# A helical minibinder on the surface of a Sphingomonadales urease

The binder covers a largely helical surface of a Sphingomonadales protein annotated as a urease, whose sequence here may represent a single domain. Methionine, isoleucine and tyrosine side chains provide nonpolar footing, while several glutamates and a lysine supply charge.

Target sequence: MILTALLLMQASAQAAQPQVDCENAMTQMDMNICAGREYQAADRELNAVWKKASQRAKSVDKDVGDGTQHRELLAAQRAWLTFRDAQCSFEANQYRGGSIMPLIRSTCLTALTEARTKQLREYLEFPG

Starting binder, 87 residues: MDEQLRRIIERMSPSERRKLLEPLSEEEIEMVFRVARLFAEGVHAGKSLDDIIEGLSPEAKEDFRAIEKNKVKRQLFEELLREVLKE

Computed backbone of the complex, before any changes:
């Protein structure tokens, strides 16, 4: 009974994740985890906005009777994605072997992803 | 204002300034910059992030905790750290 209670206490602590409090990330591991979470949130927002932008481009193409706007928007998005990943790998690898490398990568990814999301929102707001 | 901080701010886009600077006082911006510079100095000296954090003064540790509690300050810290590391 005592051993069982100890095992349950350890599992509960890990499930609660008290060691990953992003308002108090005082270790390199926690800083890197929290920056990664920020990137994942930025990436989810990009994907939500992308869905709307893609739908608009398809709607325009239906009215015009061809596929040009969606095809060009998709090509731009694919090129941007390749650029984002390559740029952030380049920035991070300037610090390869160091504990800061994952932090730089995640921060770079967040910055570029939020900037792209803003560009897609501007497309959605453009009247023409 | 520190000359390096001024140069970094001048390179920021209007969107970045609105997002990262406008919500903060000048004192808060300068505090975030000072902490970012301490981290950059440690990185250039070959220290791990753990060693940098452990070596912060009690005041600097309190400042870093305050940065982490505010999403805008945290994002500004990360941007300033990236920029200071380049110089």
């Amino acid at each position: 009974m005592i051993l069982t209670a100890l095992l349950l206490m350890q599992a509960s602590a890990q499930a609660a994740q008290p060691q990953v409090d992003c308002e108090n990330a005082m270790t390199q591991m926690d800083m890197n985890i929290c920056a990664g979470r920020e990137y994942q949130a930025a990436d989810r927002e990009l994907n939500a906005v992308w869905k709307k932008a893609s739908q608009r481009a398809k709607s325009v193409d239906k009215d015009v009777g061809d596929g040009t706007q969606h095809r060009e928007l998709l090509a731009a998005q694919r090129a941007w994605l390749t650029f984002r990943d390559a740029q952030c790998s380049f920035e991070a690898n300037q610090y390869r072997g160091g504990s800061i490398m994952p932090l730089i990568r995640s921060t770079c990814l967040t910055a570029l992803t939020e900037a792209r999301t803003k560009q897609l929102r501007e497309y959605l707001e453009f009247p023409g | 204002m520190d000359e390096q901080l001024r140069r970094i701010i001048e390179r920021m886009s209007p969107s970045e300034r609105r997002k990262l600077l406008e919500p903060l006082s000048e004192e808060e911006i300068e505090m975030v910059f000072r902490v970012a510079r301490l981290f950059a100095e440690g990185v250039h000296a070959g220290k791990s992030l753990d060693d940098i954090i452990e070596g912060l003064s009690p005041e600097a540790k309190e400042d870093f905790r305050a940065i982490e509690k505010n999403k805008v300050k945290r994002q500004l810290f990360e941007e300033l750290l990236r920029e200071v590391l380049k110089e």

All structures and binding outcomes described here come from computation, and none from measurement. Each variant is made from, and compared with, the baseline, meaning the best design so far.

## 1. S48L

With S48L, predicted binding is much weaker. Binder Ser48 lies in a loop and only grazes target Gln28 and Ser99. Leucine may be too bulky there, but the variant cannot be placed reliably on the target, so the cause is uncertain.

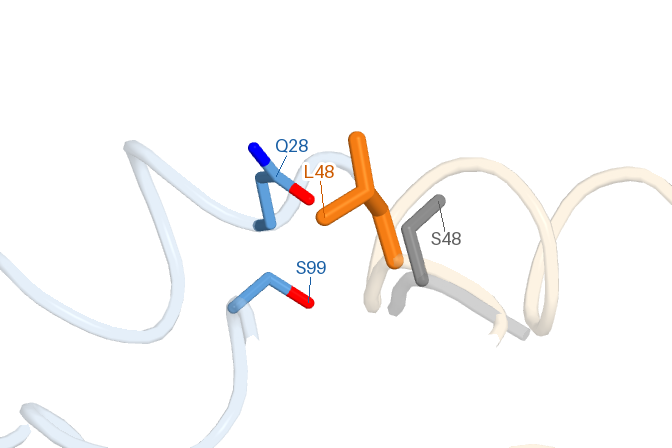
S48L overlaid on the baseline pose near target Gln28 and Ser99, with the old side chain gray, the new one orange and target residues blue. The close-ups each come from a single predicted structure, whose polar contacts are dashed; the text goes by what most predictions agree on, which may be fewer bonds.

## 2. S48Y

Tyrosine at the same loop position, S48Y, is predicted to be severely damaging. Again no dependable binding geometry emerges. Both results suggest that the loop needs serine's small size or its local hydrogen bonding, and Ser48 stays.

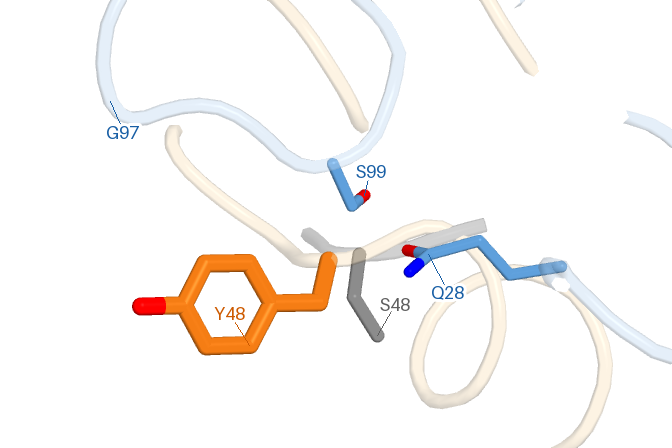
S48Y beside target Gln28, Gly97 and Ser99.

## 3. E68M

Predicted affinity increases greatly with E68M, in helix 5. Glu68 lay against target Glu23 and Ala25 and hydrogen-bonded to the Ala25 backbone; methionine keeps just the Ala25 packing. Removing an acid from beside Glu23 plausibly relieves repulsion. Elsewhere, binder Arg74 gains a hydrogen bond to the target Cys22 backbone, and binder Gln75 gains one to target Glu38. This variant becomes the baseline.

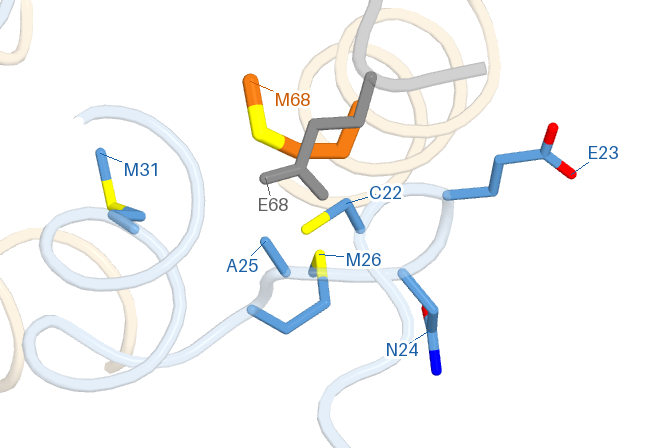
E68M with target Cys22, Glu23, Ala25 and Met26.

## 4. S15V and E78Y

Together, S15V in helix 2 and E78Y in helix 6 leave predicted binding essentially unchanged. Valine rests on target Lys118 as serine did. Tyrosine keeps the glutamate's contact with target Leu103 and adds Thr107, but hydrogen bonds from binder Asp50 and Arg74 are lost, perhaps cancelling any benefit. Neither replacement is kept.

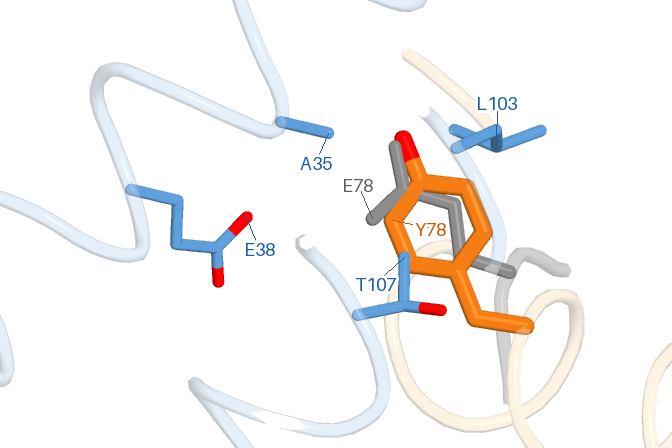
E78Y among target Ala35, Glu38, Leu103 and Thr107.

## 5. F39G and K61I

Combining F39G in helix 3 with K61I in helix 5 sharply decreases predicted affinity. Phe39 brushed target Met31 and Lys61 brushed target Met26; neither successor holds a contact. Binder Leu49 also loses its grip on target Ser99. Glycine may destabilize the helix or leave a cavity, although the two effects cannot be separated. The baseline stands.

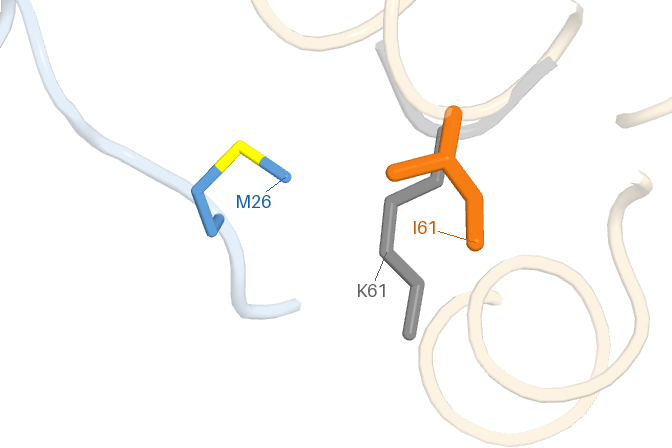
K61I near target Met26.

## 6. V43W and L49S

The pair V43W and L49S, in helices 3 and 4, is predicted to be highly damaging and is discarded. Tryptophan retains valine's contacts with target Tyr95 and Ile100 and adds Gly98. Serine hydrogen-bonds to target Gln28 but gives up leucine's packing against Ser99 and Ile100 and its backbone hydrogen bond to Ser99. Lost nonpolar cover, crowding by tryptophan, or both could be responsible.

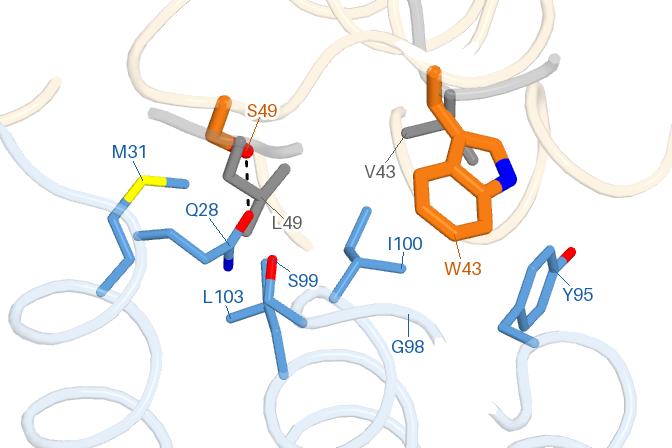
V43W and L49S with target Gln28, Tyr95, Gly98, Ser99 and Ile100.

## 7. S15F and E79W

S15F with E79W is predicted to be tolerated, without gain. Phenylalanine extends the contact at position 15 from target Lys118 to Glu114. In helix 6, Glu79 skimmed target Thr107 and Ala111, whereas tryptophan finds no lasting partner. The added aromatic surface appears to buy little, and the baseline is retained.

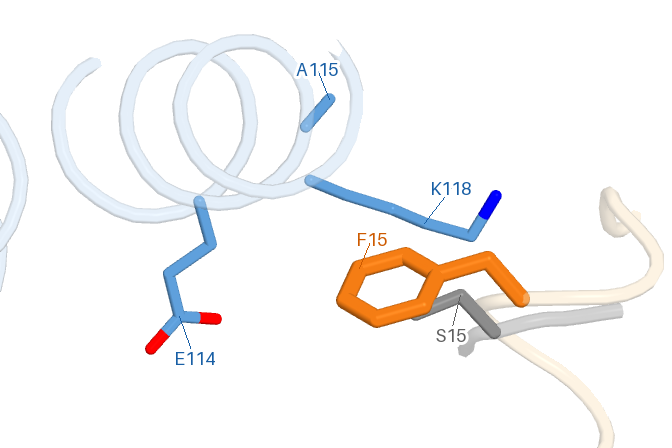
S15F beside target Glu114, Ala115 and Lys118.

## 8. D50T and L85I

Predicted binding is far weaker with D50T in helix 4 and L85I in helix 6. Threonine still hydrogen-bonds to target Gln28, but lacks aspartate's packing and its bond to that residue's backbone. Isoleucine keeps leucine's contact with target Tyr95, adding a backbone hydrogen bond to it and contact with Ile104. These contacts scarcely explain so large a loss; both new residues are β-branched, which may suit these helices poorly. Both are dropped.

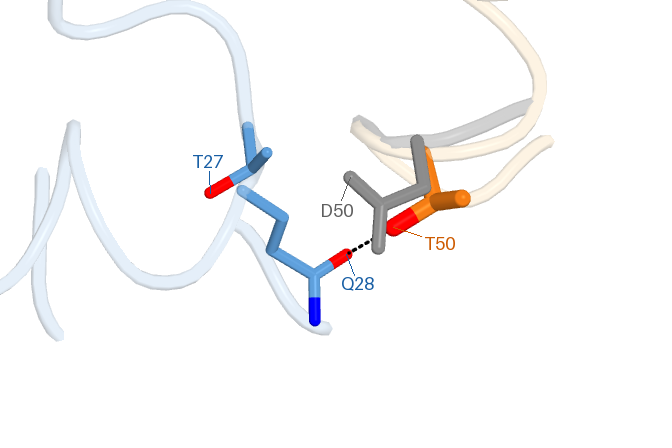
D50T next to target Thr27 and Gln28.

## 9. E16Q and E78D

The combination of E16Q and E78D is predicted to be advantageous and enters the baseline. In helix 2, Gln16 lightly meets target Ala111, where glutamate had no stable contact. The shorter acid at 78 shifts from target Leu103 to Thr107, and binder Lys19 and Gln75 gain packing against target Glu114 and Glu38, respectively. Less negative charge near an acidic surface may help, as may a better fit at 78.

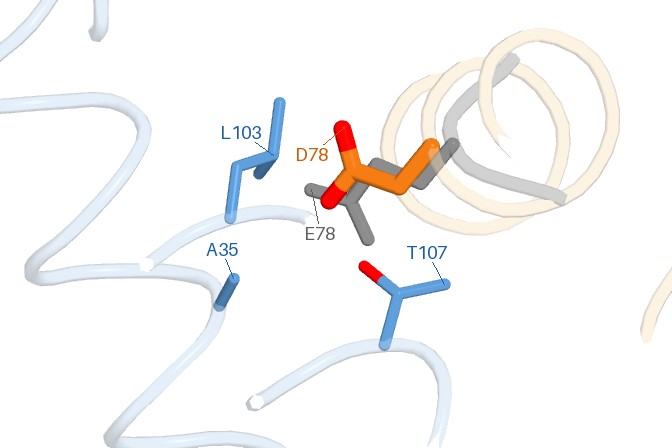
E78D with target Ala35, Leu103 and Thr107.

## 10. K19E and D78E

When K19E accompanies D78E, predicted affinity decreases steeply. Lys19, in helix 2, formed a salt bridge with target Glu114; the replacement sets acid against acid. Glu78 touches target Leu103 and Thr107 but also approaches Glu38. Repulsion is a likely explanation, though neither site is tested alone. The baseline keeps Lys19 and Asp78.

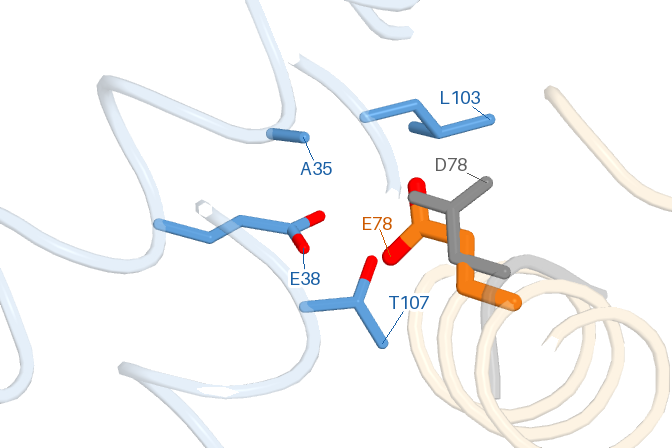
D78E among target Ala35, Glu38, Leu103 and Thr107.

## 11. S15A and Q75R

With S15A and Q75R, predicted binding is stronger. Alanine settles against target Glu114 and Lys118, which serine hardly reached in the baseline, and binder Pro14 now meets Lys118 too. In helix 6, arginine gives up glutamine's hydrogen bond to target Glu38, stays packed against it, and forms a salt bridge with Glu114. Closer packing and complementary charge may both contribute. The pair is carried forward.

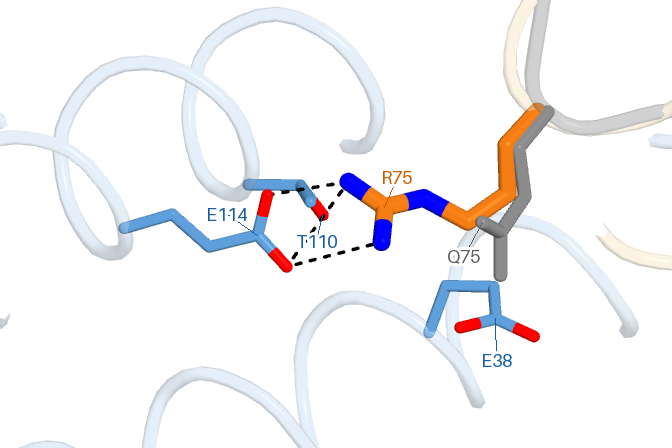
Q75R with target Glu38, Thr110 and Glu114.

## 12. K86R

K86R, at the end of helix 6, makes no appreciable difference to predicted affinity. Lysine's salt bridge with target Glu91 gives way to a glancing contact, suggesting that this pairing is dispensable, at least while the positive charge remains. Lys86 is retained.

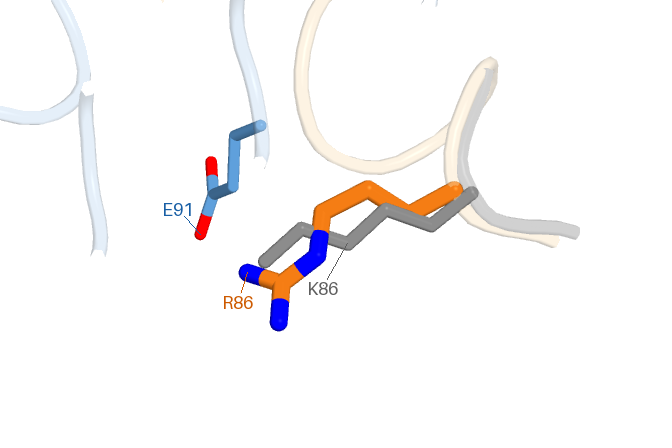
K86R near target Glu91.

## 13. E79K

The charge reversal E79K makes predicted binding much weaker and is rejected. Glutamate's marginal contacts with target Thr107 and Ala111 vanish, but they also vanished in the tolerated variant containing Trp79. Here binder Pro14, Ala15 and Lys19 additionally lose packing at target Lys118 or Glu114. Lysine may therefore act indirectly, perhaps by repelling nearby basic residues of the binder and shifting helix 2.

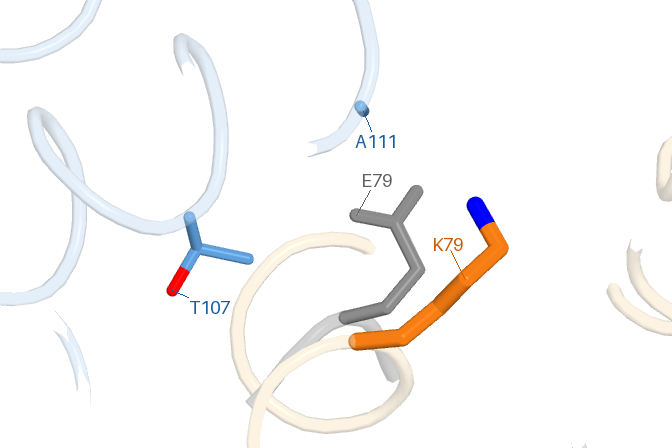
E79K beside target Thr107 and Ala111.

## 14. A15D and D78R

Predicted affinity holds about level with A15D and D78R. Asp15 keeps alanine's contact with target Lys118 but loses Glu114. Arg78 reaches beyond target Thr107 to Ala35 and Leu103, while binder Pro14 and Lys19 lose packing. Gains along helix 6 may offset losses along helix 2, and the baseline is unchanged.

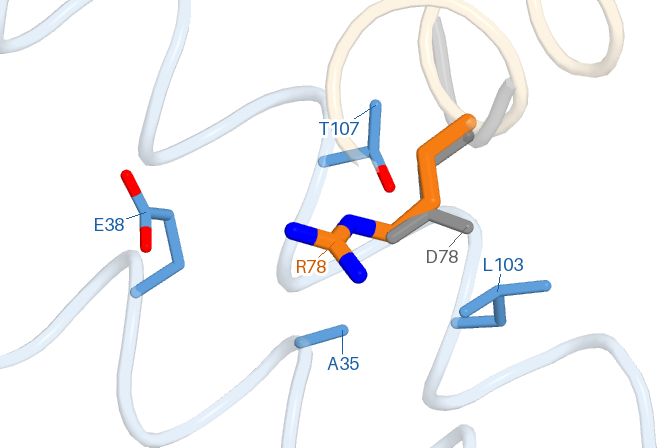
D78R among target Ala35, Glu38, Leu103 and Thr107.

## 15. R65K and V72T

R65K and V72T are predicted to be neutral as a pair and are not adopted. In helix 5, lysine lies against target Met26 as arginine did, presumably through a similar aliphatic stem. Position 72, in helix 6, makes no persistent target contact with either side chain.

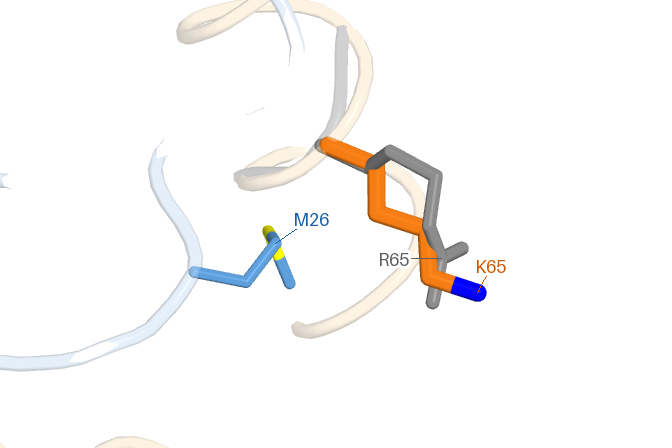
R65K next to target Met26.

## 16. L85K

A large decrease in predicted affinity follows L85K. Leu85, in helix 6, rests against target Tyr95, and a charged side chain is probably ill suited to that nonpolar contact. The variant yields no trustworthy pose to confirm this, and leucine stays.

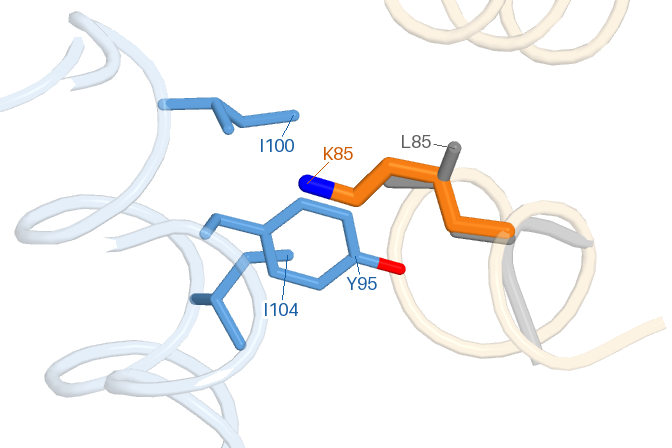
L85K overlaid on the baseline pose near target Tyr95, Ile100 and Ile104.

## What the target asks of a binder

The best design is variant 11, which carries S15A, E16Q, E68M, Q75R and E78D. Its interface is modelled with confidence, and its predicted binding is much stronger than that of the starting binder.

Final sequence: MDEQLRRIIERMSPAQRRKLLEPLSEEEIEMVFRVARLFAEGVHAGKSLDDIIEGLSPEAKEDFRAIMKNKVKRRLFDELLREVLKE

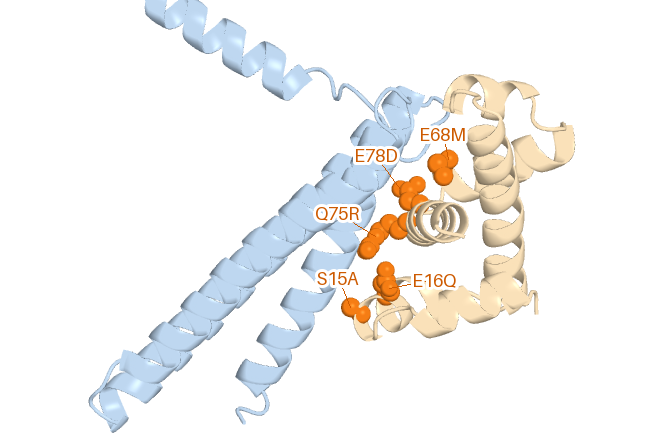
The final complex, with the target pale blue, the binder pale orange and side chains that differ from the start shown as orange spheres.

The predictions favor nonpolar side chains over two target patches. Binder Val43, Leu49, Leu81 and Leu85 cover target Tyr95 and Ile100, while binder Phe39, Phe64, Met68 and Phe77 cover target Ala25, Met26 and Met31. Of the retained replacements, only E68M has a predicted benefit established on its own.

They also favor basic partners for the target's acids: binder Lys19 for Glu45 and Glu114, Arg75 for Glu114, Lys71 and Arg74 for Glu38, and Arg82 for Glu91. Binder Asp50 adds a hydrogen bond to the target Gln28 backbone. Binder positions 15 and 78 accept varied side chains in paired replacements, with alanine and aspartate in the best design.

The models disfavor bulk at binder position 48 and lysine at 79 or 85, so positive charge appears useful only where it is well placed. On the less direct evidence of paired replacements, they also discourage an acid at 19 and small side chains at 39 or 49.